Researcher: The target is the bacterial UPF0102 protein CL632_02895: MLSPTQNIGSWGEKVAAWYLKKQGCLIIKTHFTNRFGEIDIIAKQNDEFVFVEVKTRSKLKHGLPEQAVDYRKQKRLKKVISAYLSLNQIEKFRIDIISISPNTSSKKLTIRHHKAVLNIF

The starting binder is a nanobody, numbered sequentially rather than by an antibody scheme: EVQLVESGGGLVQPGGSLTLSCAASGSTSGLNDMAWYRQAPGKKRELVAGIPRRGLRIYMDSVKGRFTISRDNAKNSVYLQMNSLRAEDTAVYYCAAERLSPDGTDYWGQGTLVTVSS

Where do they meet?

Modeller: All structures and binding effects here are computed, not measured. The binder's CDR2 and adjoining framework pair backbone to backbone with a target strand at Leu109 and Ile111. Binder Leu47, Ile58 and Met60 cover a hydrophobic patch that includes helical Trp18 and Tyr19. Binder Asp61 and Glu98 form salt bridges with target Arg112 and Lys22, respectively.

Researcher: True or false: P52F with L56A strengthens binding.

Modeller: False; predicted binding gets far weaker. Binder Pro52 has no steady contact, while Leu56 rests against target Lys107 and Leu109. The mutant has no reliable pose. Lost leucine packing or added bulk could be responsible.

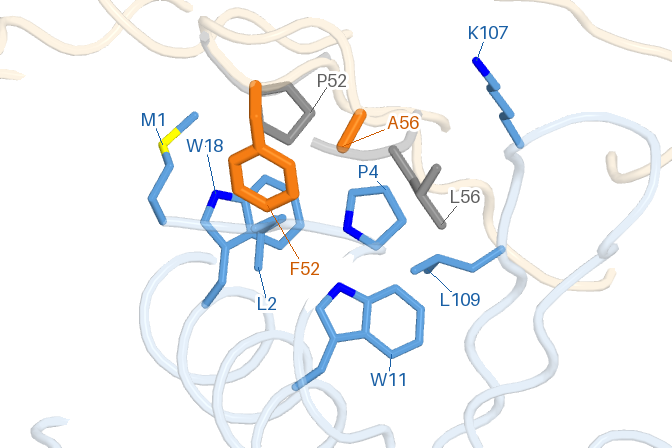
P52F and L56A are overlaid on the earlier pose near target Trp11, Trp18, Lys107 and Leu109, with old side chains gray, new ones orange and target residues blue. Throughout, dashed lines are the polar contacts of just the one model drawn; the description keeps to bonds found in a majority of the models.

Researcher: How would you describe the impact of D33E?

Modeller: Strongly negative, most likely. Asp33 in CDR1 touches and hydrogen-bonds to target Trp18, and glutamate leaves no convincing pose. The charge is unchanged, suggesting that length matters here.

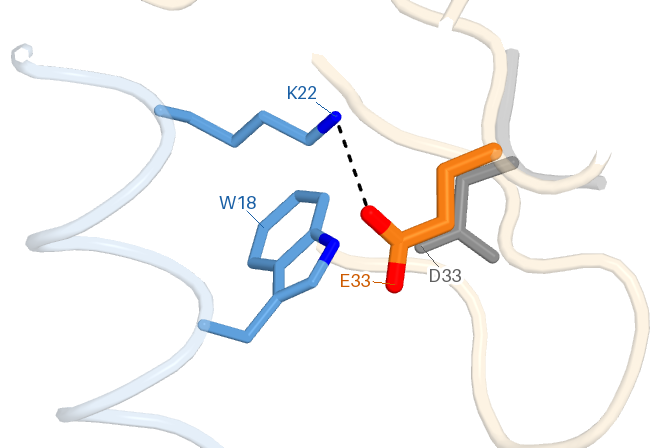
D33E is shown with target Trp18 and Lys22.

Researcher: Would R53K with R57A be a stronger or weaker candidate?

Modeller: Stronger, the prediction says, and it becomes the baseline. In CDR2, neither residue at 53 holds a contact, and alanine at 57 keeps the backbone hydrogen bond to target Leu109. The contacts leave the gain unexplained.

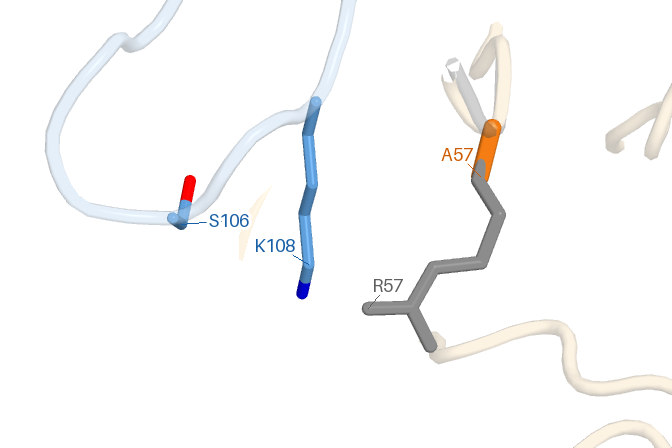
R57A appears beside target Ser106 and Lys108.

Researcher: What is the expected outcome of adding R54G and G104P?

Modeller: Probably improved binding, so both carry forward. Neither CDR2 position 54 nor CDR3 position 104 steadily touches the target, before or after. Altered loop shape or less positive charge near a lysine-rich site might help, but the mutations cannot be separated.

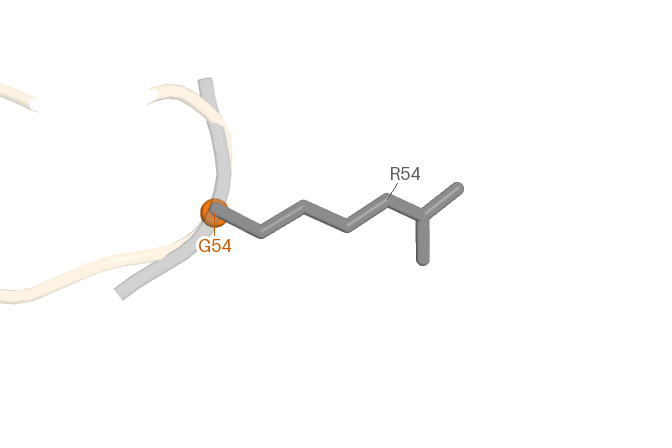
R54G is shown with no target residue close enough to draw.

Researcher: If the binder carried A57E, would binding get stronger?

Modeller: Yes, it is predicted to, making this the baseline. Glu57 keeps the backbone bond to target Leu109, adds one to Lys107 and lies against Lys108. Binder Lys64 gains contact with target Asn103, while binder Ile58 and Tyr59 lose their packing on Leu109 and Lys108, respectively. Extended strand pairing may explain the gain.

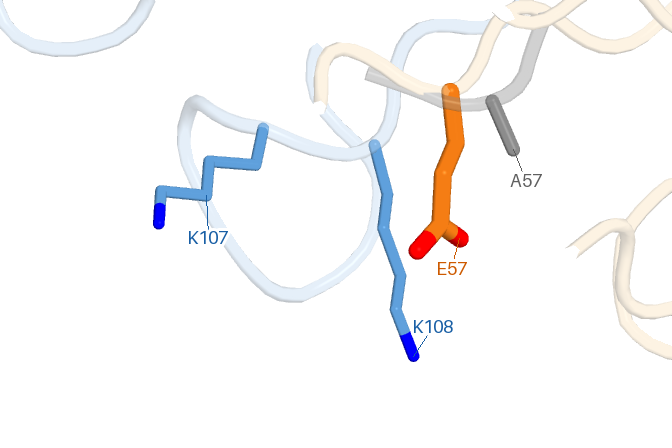
A57E is shown with target Lys107 and Lys108.

Researcher: Does G55I with I58F give the target a stronger partner than the baseline?

Modeller: No, a far weaker one is predicted. Binder Gly55 grazes target Lys107, and Ile58 nestles among Val15, Trp18 and Ile111. The mutant cannot be placed confidently; either larger side chain might crowd the interface.

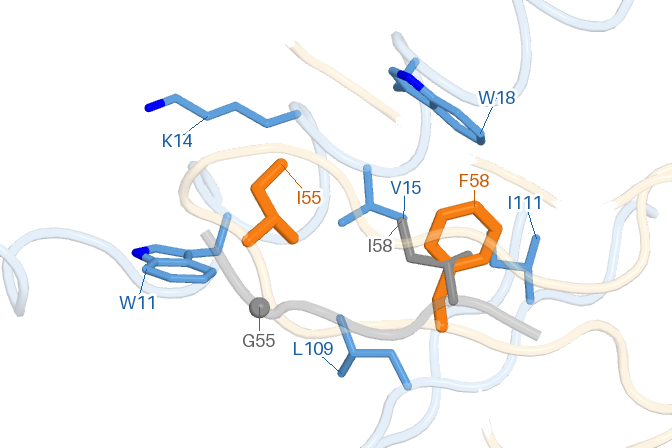
I58F and G55I appear with target Trp11, Val15, Trp18 and Ile111.

Researcher: True or false: K53R with I58V strengthens binding.

Modeller: False; computed binding is essentially unchanged, and the baseline stays. Binder position 53 still has no lasting contact. Val58 meets the same target residues as isoleucine, so a slightly smaller branched side chain apparently suffices.

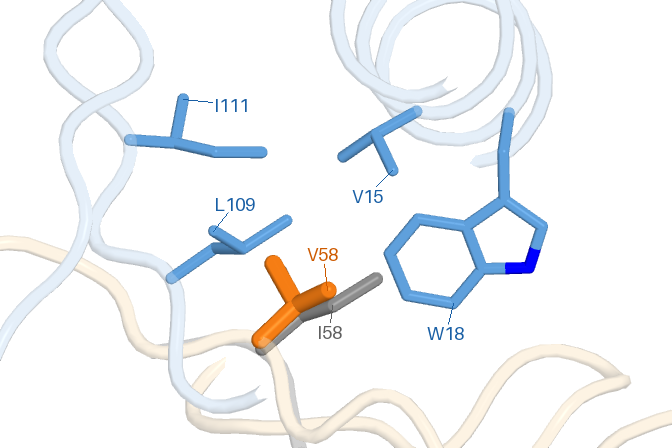
I58V is shown among target Val15, Trp18, Leu109 and Ile111.

Researcher: How would you describe the impact of D106E?

Modeller: Negligible, most likely, so it is not kept. Asp106 in CDR3 has no stable contact, whereas glutamate forms a salt bridge with target Lys22. That lysine already pairs with binder Glu98, perhaps leaving little to gain.

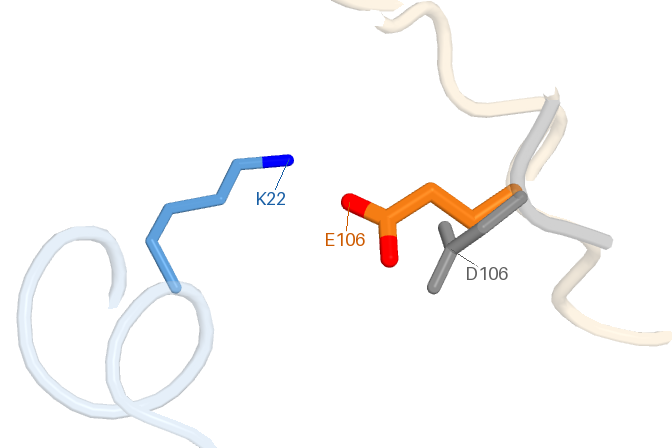
D106E appears beside target Lys22.

Researcher: Would E57R be a stronger or weaker candidate?

Modeller: Neither; it is modelled as equivalent, and Glu57 stays. Arginine preserves the backbone bonds to target Lys107 and Leu109 and the packing against Lys108. Since reversing the charge matters so little, glutamate's advantage over alanine is probably not electrostatic.

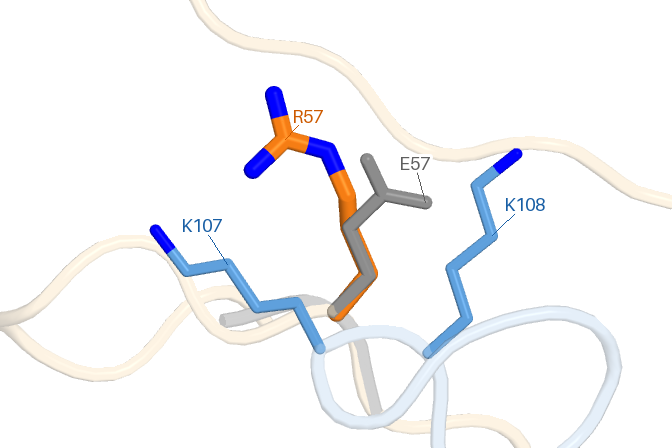
E57R is shown with target Lys107 and Lys108.

Researcher: What is the expected outcome of I58W?

Modeller: Probably greatly diminished binding. Isoleucine fits against target Val15, Trp18 and Ile111, but tryptophan yields no credible pose. With valine tolerated, the likely problem is a ring too large for the space.

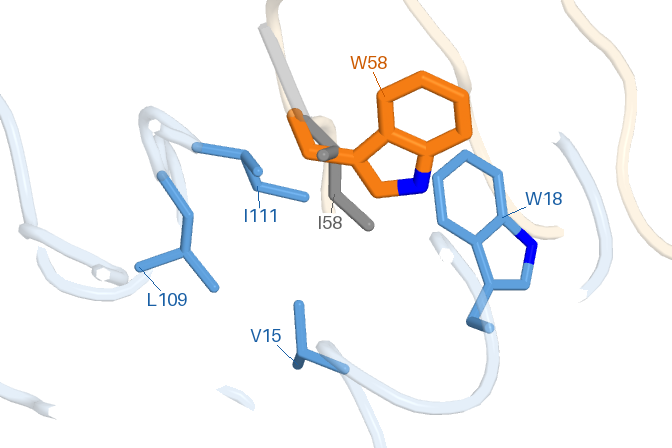
I58W is overlaid on the earlier pose among target Val15, Trp18, Leu109 and Ile111.

Researcher: If the binder carried G50F and L56F, would binding get stronger?

Modeller: No, it is predicted to weaken sharply. In CDR2, Gly50 only brushes target Trp18, whereas Phe50 presses against it. Phe56 loses leucine's contact with target Trp11 but reaches others, including Thr5 and Ile8. The pose shifts: binder Asp33 loses its hydrogen bond to Trp18 and its baseline salt bridge to Lys22, and binder Leu47 leaves Tyr19. The new contacts apparently cannot compensate.

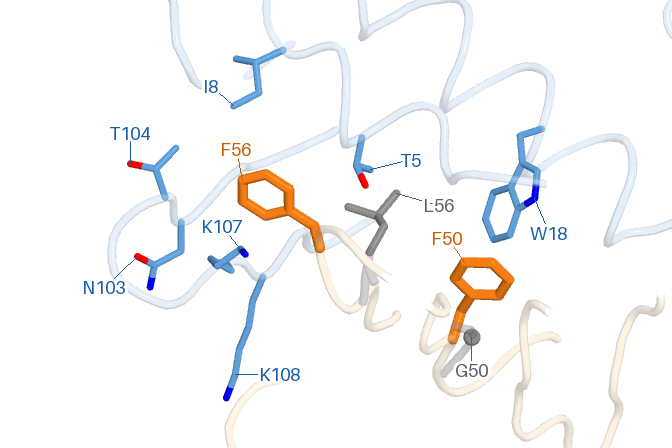
L56F and G50F appear with target Thr5, Ile8, Trp18 and Lys107.

Researcher: Does Y59R with E98D give the target a stronger partner?

Modeller: No, a weaker one, by prediction. Binder position 59 keeps its backbone bonds to target Leu109 and Ile111, and Asp98 in CDR3 keeps the Lys22 salt bridge. Binder Lys64 loses touch with target Asn103, but the contacts do not reveal which mutation is costly.

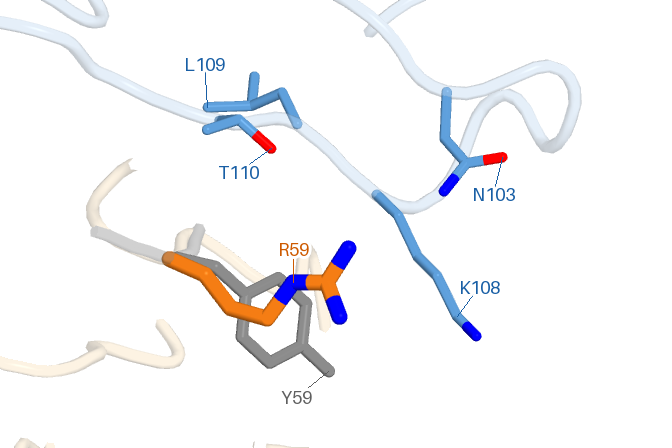
Y59R is shown with target Asn103, Lys108, Leu109 and Thr110.

Researcher: True or false: G50Y with Y59L strengthens binding.

Modeller: False; modelled binding gets much weaker, with no dependable pose. Tyrosine may not fit where binder Gly50 skims target Trp18. Leucine could in principle keep Tyr59's backbone bonds, but losing the ring may also hurt.

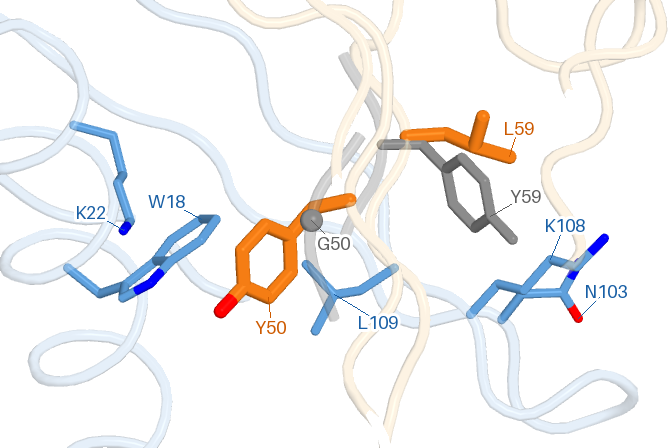
Y59L and G50Y appear with target Trp18, Lys22, Lys108 and Leu109.

Researcher: How would you describe the impact of D33F with Y59L?

Modeller: Very negative, most likely, and no trustworthy pose emerges. Phenylalanine cannot reproduce binder Asp33's polar bonds to target Trp18 and Lys22. Y59L again alters a strand-pairing residue, and its share is unknown.

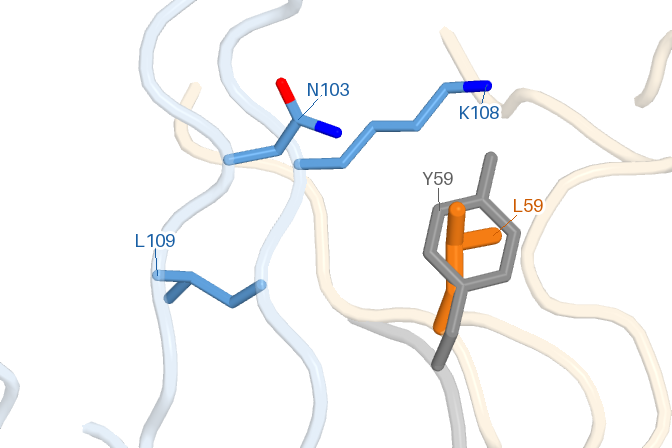
Y59L is shown with target Asn103, Lys108 and Leu109.

Researcher: Would G55A with E57Q be a stronger or weaker candidate?

Modeller: Neither; predicted binding is equivalent, so the baseline holds. Ala55 turns glycine's glancing contact with target Lys107 into packing, and Gln57 retains glutamate's contacts, although binder Lys64 leaves target Asn103. Charge at 57 again looks dispensable.

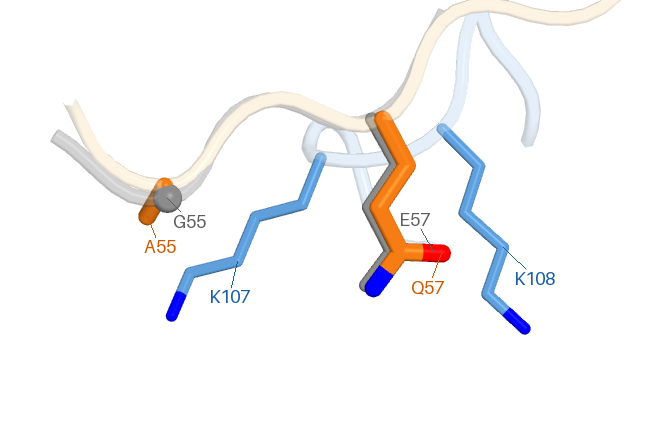
E57Q and G55A appear beside target Lys107 and Lys108.

Researcher: What is the expected outcome of G50I?

Modeller: Probably far poorer binding, and the mutant has no settled pose. Glycine's lack of a side chain seems to leave room for target Trp18. That also fits the mutants carrying phenylalanine or tyrosine here.

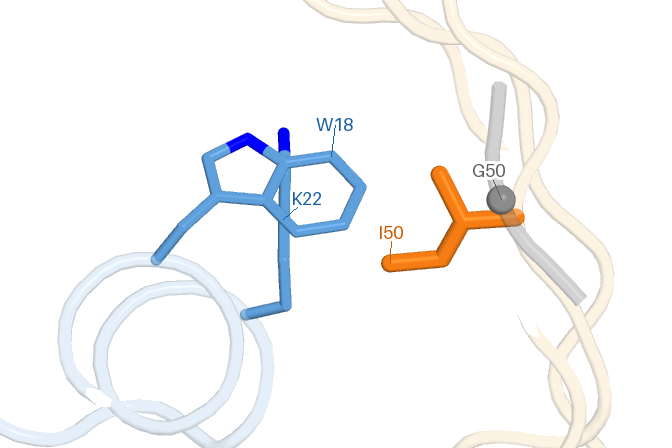
G50I is shown with target Trp18 and Lys22.

Researcher: If the binder carried G55S and E98R, would binding get stronger?

Modeller: No, it is expected to weaken greatly, leaving no reliable pose. Serine adds a small polar group near target Lys107, while arginine replaces target Lys22's acidic partner with a like charge. Repulsion is plausible, though neither mutation is isolated.

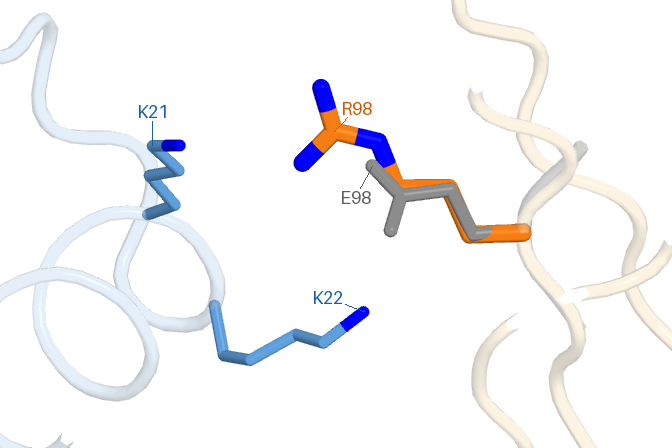
E98R is overlaid on the earlier pose near target Lys21 and Lys22.

Researcher: Which design is best overall?

Modeller: The one carrying R53K, R54G, R57E and G104P relative to the start. Its predicted binding is far better, with moderate confidence in the interface. Its sequence is: EVQLVESGGGLVQPGGSLTLSCAASGSTSGLNDMAWYRQAPGKKRELVAGIPKGGLEIYMDSVKGRFTISRDNAKNSVYLQMNSLRAEDTAVYYCAAERLSPDPTDYWGQGTLVTVSS

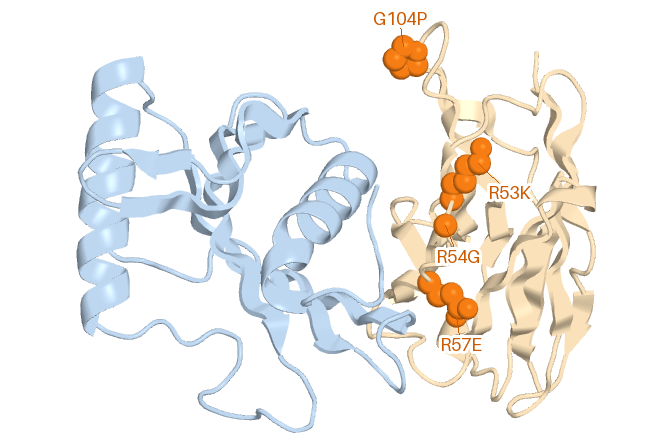
The final complex shows the target in pale blue and the binder in pale orange, with side chains that differ from the start as orange spheres.

Researcher: What does this target want from a binder?

Modeller: The predictions favor backbone pairing from binder positions 57, 59 and 61 to target Lys107, Leu109 and Ile111. Position 57 accepts glutamate, glutamine or arginine. Tyrosine is the safer choice at 59, though its replacements all come with other mutations.

They also favor hydrophobic packing from binder Leu47, Leu56, Met60 and isoleucine or valine at 58. Around that sit the binder's acids: short Asp33 at target Trp18 and Lys22, Glu98 at Lys22, and Asp61 at Arg112. Leu47, Met60 and Asp61 are never varied, so their roles rest on contacts alone.

The predictions favor keeping glycine at binder position 50 and glycine or alanine at 55. They argue against bulk at 50, aromatic rings at 58, a longer side chain at 33 and, less certainly, positive charge at 98.